A binder at this site had to cover exposed hydrophobic side chains while also satisfying the acidic groups, hydroxyls and backbone amides scattered among them. The target was a single-stranded DNA-binding protein from Bacillota, possibly just one domain of it, and the binder was a nanobody.

Target sequence: MQQPNNYTATDIFEQAISVVNSLDSGTEFILKDLFTGVIWNEFQKSERLSVGTLFKNAVTGGVLQNKVENTGKSSSNSAVYKRK

Starting nanobody: QVQLVESGGGLVQAGGSLRLSCAASGRTDSIISIGWFRQAQGKEREFVATIVWKDDYTYYTNSVKGRFTISRDDATNTVYLQMNSLKPEDTAIYYCAALTQRRDDDGPYRVIQDYWGQGTQVTVSS

Co-folded model of the target and the binder:
Amino acid sequence: MQQPNNYTATDIFEQAISVVNSLDSGTEFILKDLFTGVIWNEFQKSERLSVGTLFKNAVTGGVLQNKVENTGKSSSNSAVYKRK
Amino acid sequence: QVQLVESGGGLVQAGGSLRLSCAASGRTDSIISIGWFRQAQGKEREFVATIVWKDDYTYYTNSVKGRFTISRDDATNTVYLQMNSLKPEDTAIYYCAALTQRRDDDGPYRVIQDYWGQGTQVTVSS
């Protein structure tokens, strides 16, 4: 049986950044909102966790710090972001 | 809202080519990305390819890389999936779907993925 698609955390991260670039200022999201549910469910859990860390770090002090802000946590403990 | 209509499906021999079209209408200024998905009989719907609107970033599921190309035409709000070197395992109903954003009157803009086309059948004979 073949594994589902082997997206790396870097691949997922690059997709997420591209989607962020298309968002209007003021749009709120959690990381998984940047993907369809079908795409999100095809990522391995370990890669989802790694991308969560990459994305958070990019917002805090990386390539997204002037594009996205962390505004809190959802009820499911996911970081909530807003496009600047 | 956004409406999506797929076309271009059909029957083709293995090794052949087809081009699918996904015509978008309505609030097309709200589109973030359009993707292609497929569902073979008895299987769950799976991702094929997507294109992000503003920067034309594309990404593909591994089984179609090098064979399929997603593209778009801004003038007609149409996304294409060029499918080359088709295999019997590519047989499926192909759907396009959009991620969009909208602002509620009382709230912030939101990302929404509720817009799907009706599907077009692709059958690849061995």

Numbering runs sequentially along each chain rather than by an antibody scheme, and all mutations were in the binder. Every structure here, and every gain, loss or tie, was computed rather than measured.

At the start, CDR2 lay along the target helix carrying Q15, S18 and S22, CDR3 stretched from target L23 past E28 to T36, and framework aromatics covered target V38 and I39. Each round was built on, and compared with, the best design so far, called the reference.

Round 1 introduced W53N/Y109R, and predicted affinity increased. In CDR2, W53 had only grazed target S22, and N53 made no lasting contact. In CDR3, Y109 had rested on target D24 and T27 and paired backbones with E28, which R109 merely brushed. Arginine may suit this acidic patch, but the contacts did not explain the gain. Both mutations entered the reference.

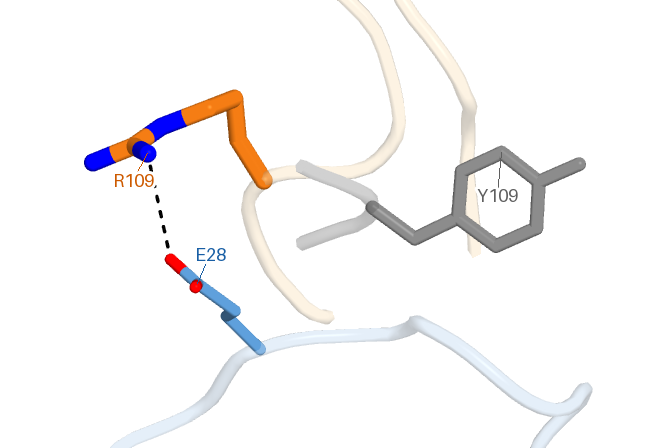
Y109R near target E28, with the old binder laid onto the new pose; in close-ups the old side chain is gray, the new one orange and target residues blue. Throughout, dashed lines are the polar contacts of just the one model drawn; the discussion ignores those that don't recur across predictions.

In round 2, V52I was expected to hurt. Both valine and isoleucine at this CDR2 position sat against target S18, so the extra carbon bought no new partner. The contacts offered no clear cause, and V52 stayed.

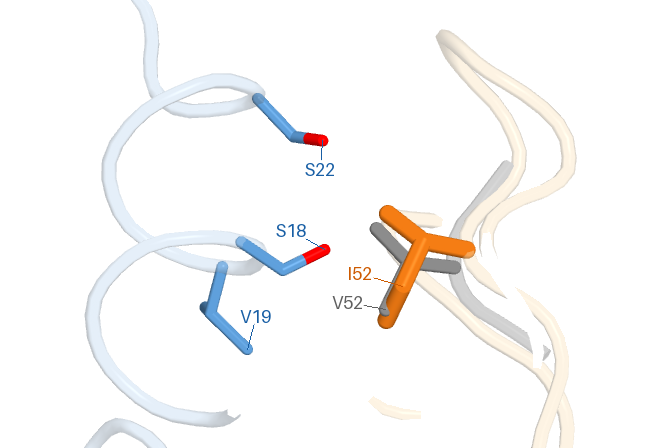
V52I beside target S18, V19 and S22.

K54H/V111L, in round 3, gave what was expected to be a weaker binder. K54 had hydrogen-bonded to the backbone of target N21, whereas the shorter histidine only leaned on N21 and S22. In CDR3, L111 lost valine's faint touch on target E28. The missing hydrogen bond may have mattered, and the pair was dropped.

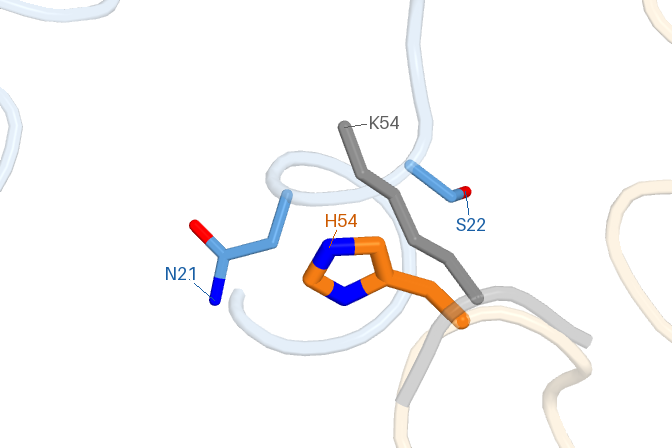
K54H beside target N21 and S22.

Round 4 tried V52H/R110S, and predicted affinity decreased. H52 added contact with target Q15 and a hydrogen bond to S18. However, S110 gave up both of arginine's links, a backbone pairing with target E28 and a salt bridge to D33. That loss in CDR3 plausibly outweighed the additions, and neither mutation was kept.

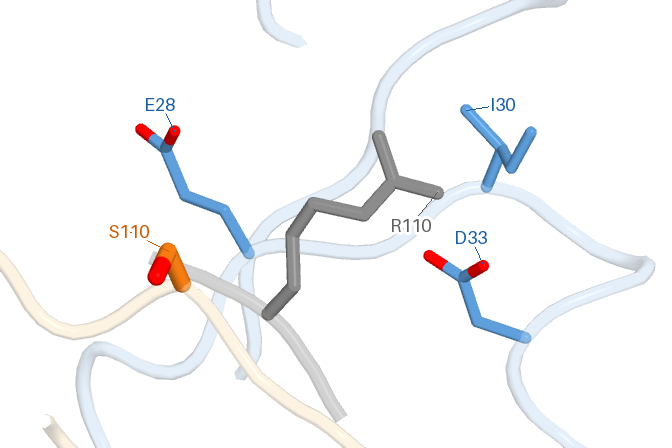
R110S with target E28, I30 and D33.

The round 5 pair, P108F/R109A, was expected to hurt. P108 had skimmed target G26, and phenylalanine found no stable partner. A109, like arginine, hardly reached the target. Losing proline's rigidity or a positive charge near target E28 could have been costly, but such sparse contacts could not settle it. The reference stood.

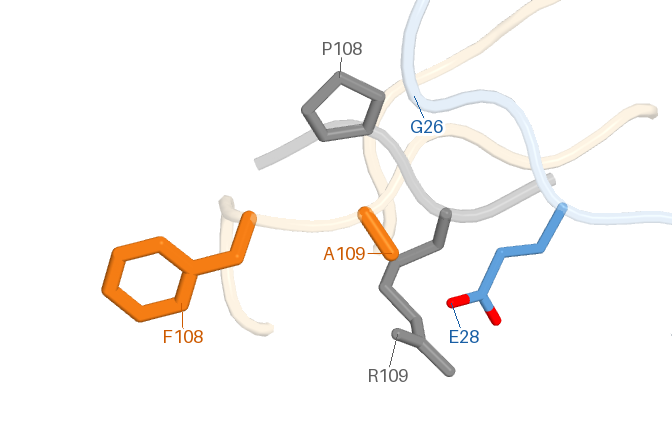
P108F/R109A near target G26 and E28, with the old binder laid onto the new pose.

With I32Y/V52L/Y59M in round 6, predicted affinity decreased sharply. In CDR1, Y32 kept isoleucine's contact with target L23 and added V19 and a hydrogen bond to the D33 backbone. L52 also reached target V19, and M59 gained Q15. Yet binder K54 and D55 lost their hydrogen bonds to the helix, suggesting that the bulkier residues had shifted CDR2. All three were discarded.

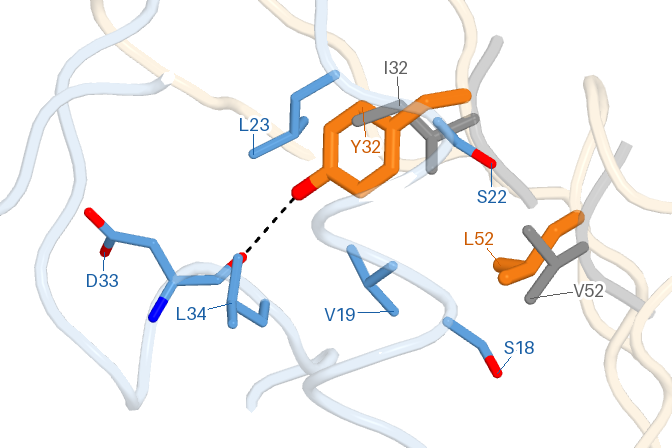
I32Y/V52L among target S18, V19, L23 and D33.

Round 7 made the mutation D114E, which was expected to help. Aspartate at this CDR3 position had no persistent contact. Glutamate, one methylene longer, lay against target T36 and hydrogen-bonded to the G37 backbone. Binder L99 meanwhile traded target L34 for F35 and T36, and V52 picked up V19. The added reach seemingly settled the binder against this loop, and E114 joined the reference.

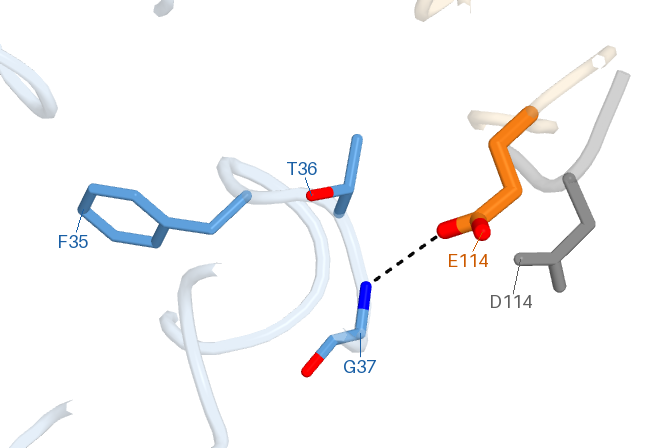
D114E beside target F35, T36 and G37.

Y57S/I112L/E114D, in round 8, was expected to be a much weaker binder. In CDR2, a ring spanning target E14, Q15 and S18 gave way to a serine hydrogen-bonded to S18, and binder V52 came off the helix. In CDR3, L112 held target L23 and D33 but lost T27. D114 retained glutamate's contacts this time, so reach alone could not explain round 7. No single mutation could be blamed, and none was retained.

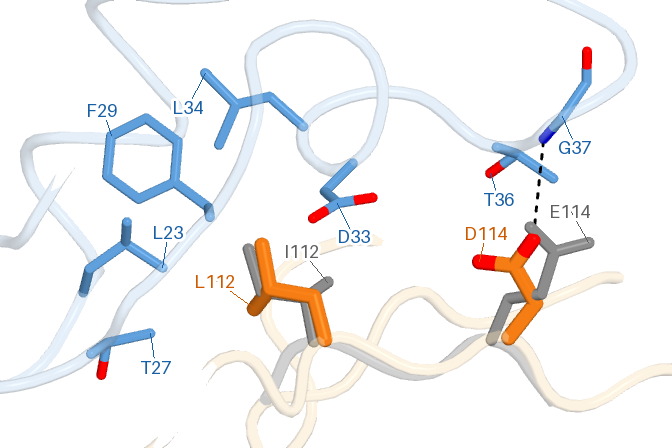
I112L/E114D with target L23, T27, D33, T36 and G37.

Round 9 combined V52I/R109K/R110K and left predicted affinity about the same. I52 matched valine on target S18 and V19, while K109 lost a marginal contact with E28. K110 kept arginine's contact with target T27, adding G26 and backbone hydrogen bonds at S25 and E28. These may have offset a cost from isoleucine, but the reference remained.

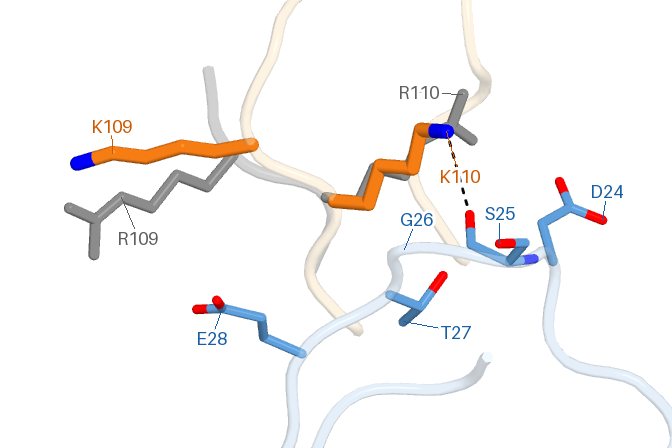
R109K/R110K along target D24 to E28.

For L99Y/Q101L/I112D in round 10, predicted affinity decreased steeply. Before the change, L99 had covered target F35 and T36, Q101 had hydrogen-bonded to T27 and the S22 and D24 backbones, and I112 had rested on L23, T27 and D33. Afterwards, the binder could not be placed reliably. Removing a hydrogen-bonding amide and putting a carboxylate beside target D33 were both plausible liabilities. This CDR3 variant was set aside.

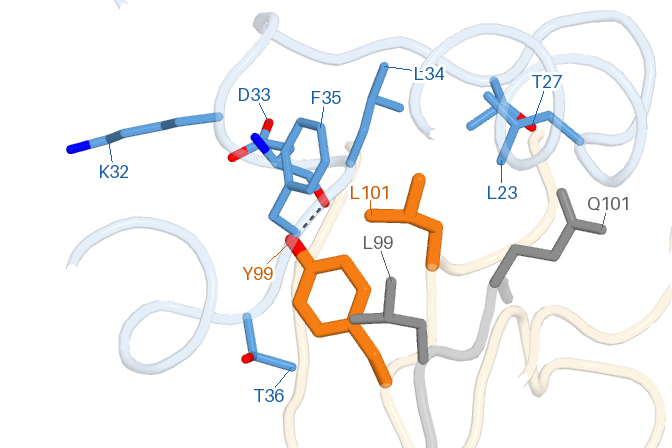
L99Y/Q101L near target L23, T27, F35 and T36.

In round 11, L99N/I112V was expected to hurt badly. N99 exchanged leucine's packing on target F35 and T36 for a hydrogen bond to the D33 backbone, and the smaller V112 lost steady contact altogether. New contacts from binder R109 evidently could not replace the two hydrophobic side chains, and the reference held.

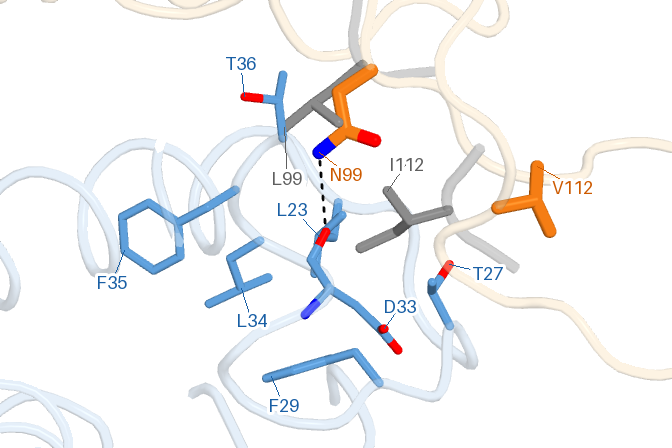
L99N/I112V facing target L23, T27, D33, F35 and T36.

D56G/I112L, in round 12, was expected to make little difference. Neither residue at CDR2 position 56 engaged the target. L112 kept target T27 and D33 but swapped L23 for L34, while binder L99 lost target F35. Either the rearrangement was tolerable here or glycine compensated for it. The pair was not adopted.

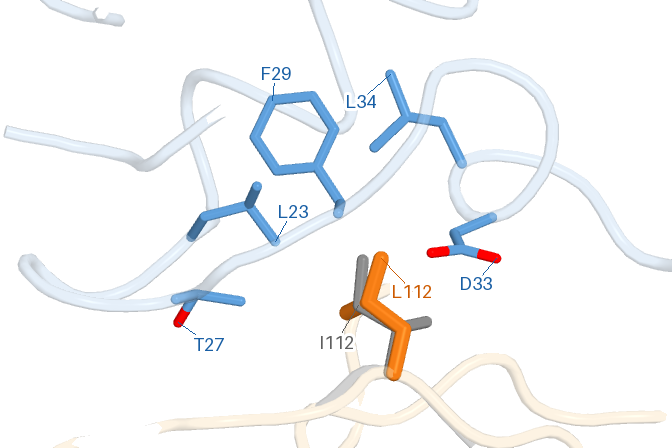
I112L among target L23, T27, D33 and L34.

Round 13 brought Y57F/Y59R/R103W, with predicted affinity essentially unchanged. F57 covered the same helix residues as tyrosine, suggesting that the hydroxyl was dispensable. R59 replaced packing on target Q15 with a hydrogen bond and reached Y7, while W103 in CDR3 forfeited a salt bridge to target D24. Gains and losses may have cancelled, and nothing was carried forward.

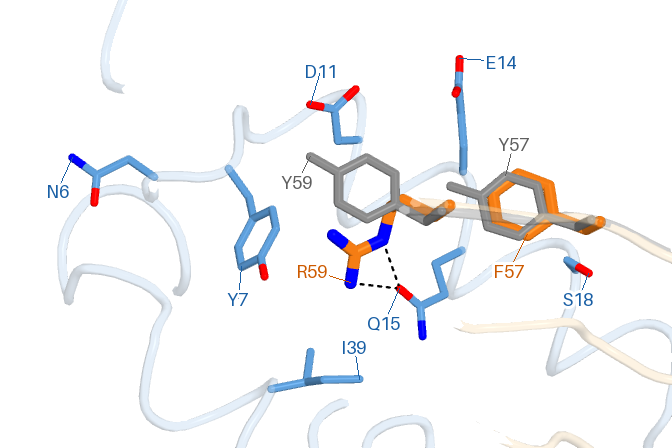
Y57F/Y59R beside target Y7, E14, Q15 and S18.

Y57P/R102E/R110L, in round 14, was expected to be a stronger binder. P57 gave up nearly all of tyrosine's helix contact, but binder Y59 now packed against target S18 and hydrogen-bonded to it. Position 102 in CDR3 stayed clear of the target. L110 kept target T27 and added a backbone pairing with E28, which requires no charged side chain. Either rearrangement could have contributed, and all three mutations entered the reference.

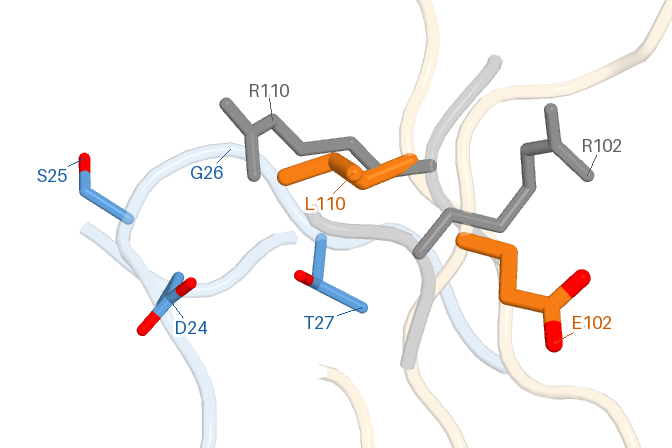
R102E/R110L near target D24, S25, G26 and T27.

Round 15 tested I112L alone, and predicted affinity decreased greatly. In this reference, isoleucine touched target F29 as well as L23, T27 and D33. Leucine lost L23 and F29 in exchange for L34, and binder L99 slipped off target F35 and T36. The two isomers differ only in branching, so shape probably mattered, perhaps more than in round 12, when there was no F29 contact to lose. I112 stayed.

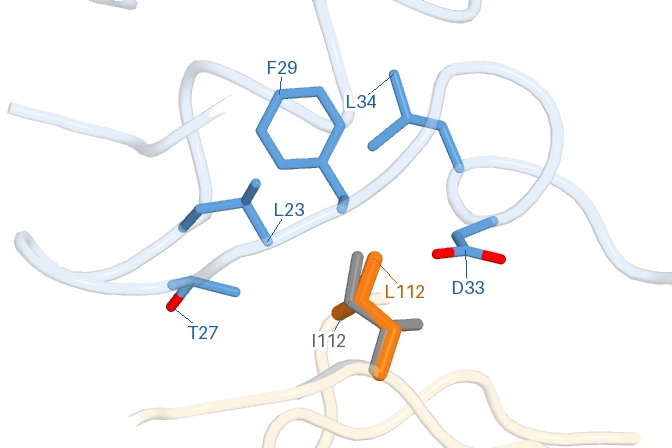
I112L with target L23, T27, F29, D33 and L34.

In round 16, I34V/I112L was expected to hurt. Binder position 34, in CDR1, had no regular contact with either side chain. L112 again abandoned target L23 and F29, and binder L99 again lost its packing. The contacts did not show why the penalty was milder than before, and the pair was rejected.

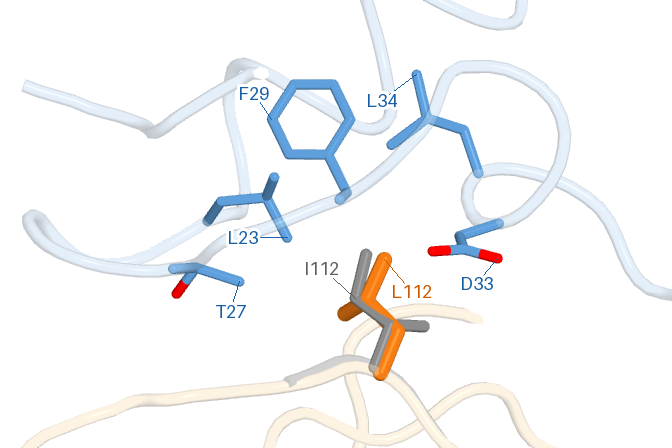
I112L beside target L23, F29 and L34.

Y59K/Q101N, in round 17, was expected to be neither a stronger nor a weaker binder. K59 lost tyrosine's hold on target S18 and only skirted D11, E14 and Q15. The shorter N101 lost the bond to the target S22 backbone but kept those to D24 and T27. Retaining an amide apparently preserved enough of the network. The reference was unchanged.

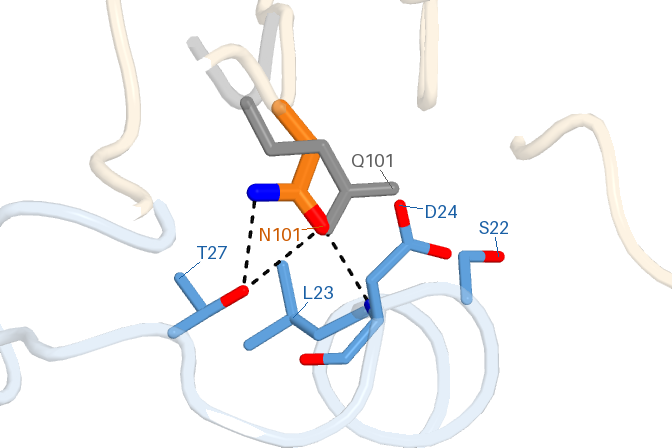
Q101N among target S22, L23, D24 and T27.

Round 18 paired N53L/I112L, and predicted affinity decreased substantially. L53 lost asparagine's slight touch on target S22, and L112 once more moved from L23 and F29 to L34. Since I112L alone had been very costly, N53L need not have contributed. Neither was kept.

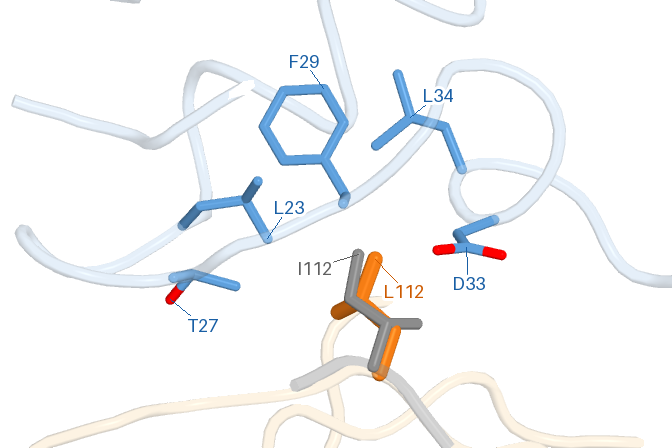
I112L facing target L23, T27, F29 and L34.

V52E/L99P, in round 19, was expected to give a far weaker binder. E52 gained a hydrogen bond to target S18 but lost V19, and P99 kept target T36 but lost F35. Binder Y59 also lost its packing on target S18. Each mutation surrendered a hydrophobic partner, a likely cost, and both were dropped.

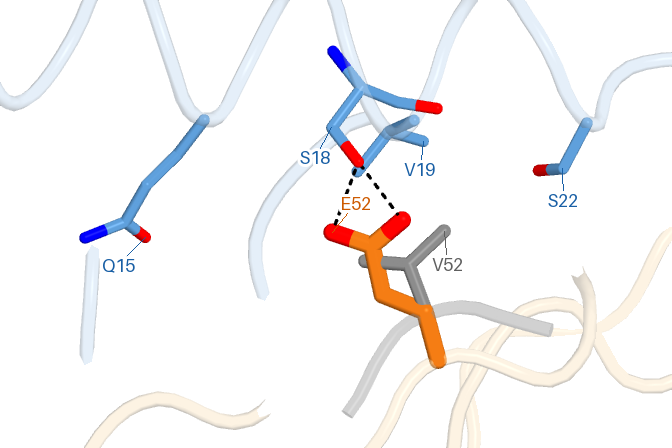
V52E beside target Q15, S18, V19 and S22.

The best design was therefore the one from round 14. It carried W53N/Y57P/R102E/Y109R/R110L/D114E, had a confidently modelled interface, and was expected to be a far stronger binder than the starting nanobody.

Final sequence: QVQLVESGGGLVQAGGSLRLSCAASGRTDSIISIGWFRQAQGKEREFVATIVNKDDPTYYTNSVKGRFTISRDDATNTVYLQMNSLKPEDTAIYYCAALTQERDDDGPRLVIQEYWGQGTQVTVSS

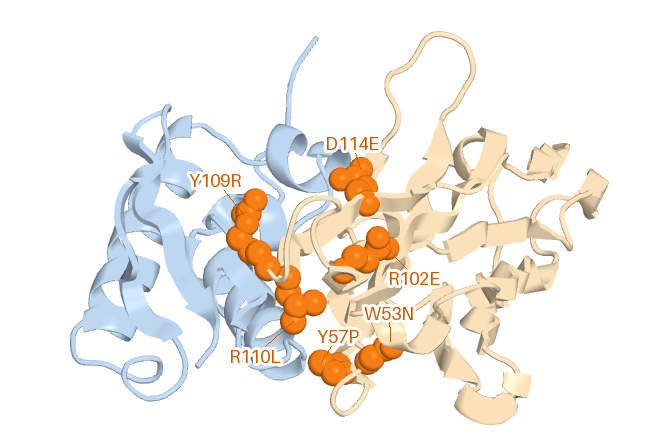
The final complex, with the target pale blue, the binder pale orange and side chains that differ from the start as orange spheres.

The predictions favored well-fitted aliphatic side chains on the target's hydrophobic patches: isoleucine at binder position 112 against target L23 and F29, leucine at 99 on F35 and T36, and valine at 52 on S18 and V19. Binder F37, F47 and W116 covered target V38 and I39, although they were never varied.

Around this core, the predictions favored an amide at binder position 101 for target D24 and T27, glutamate at 114 beside target T36 and G37, and a backbone at 110 able to pair with target E28. Binder R109 formed a salt bridge with that same E28 in the final model, though its contribution was never isolated. Positions 57 and 59 appeared more forgiving. The changes to avoid were reshaping or shrinking I112, replacing L99, enlarging V52, and giving up hydrophobic packing for an extra hydrogen bond.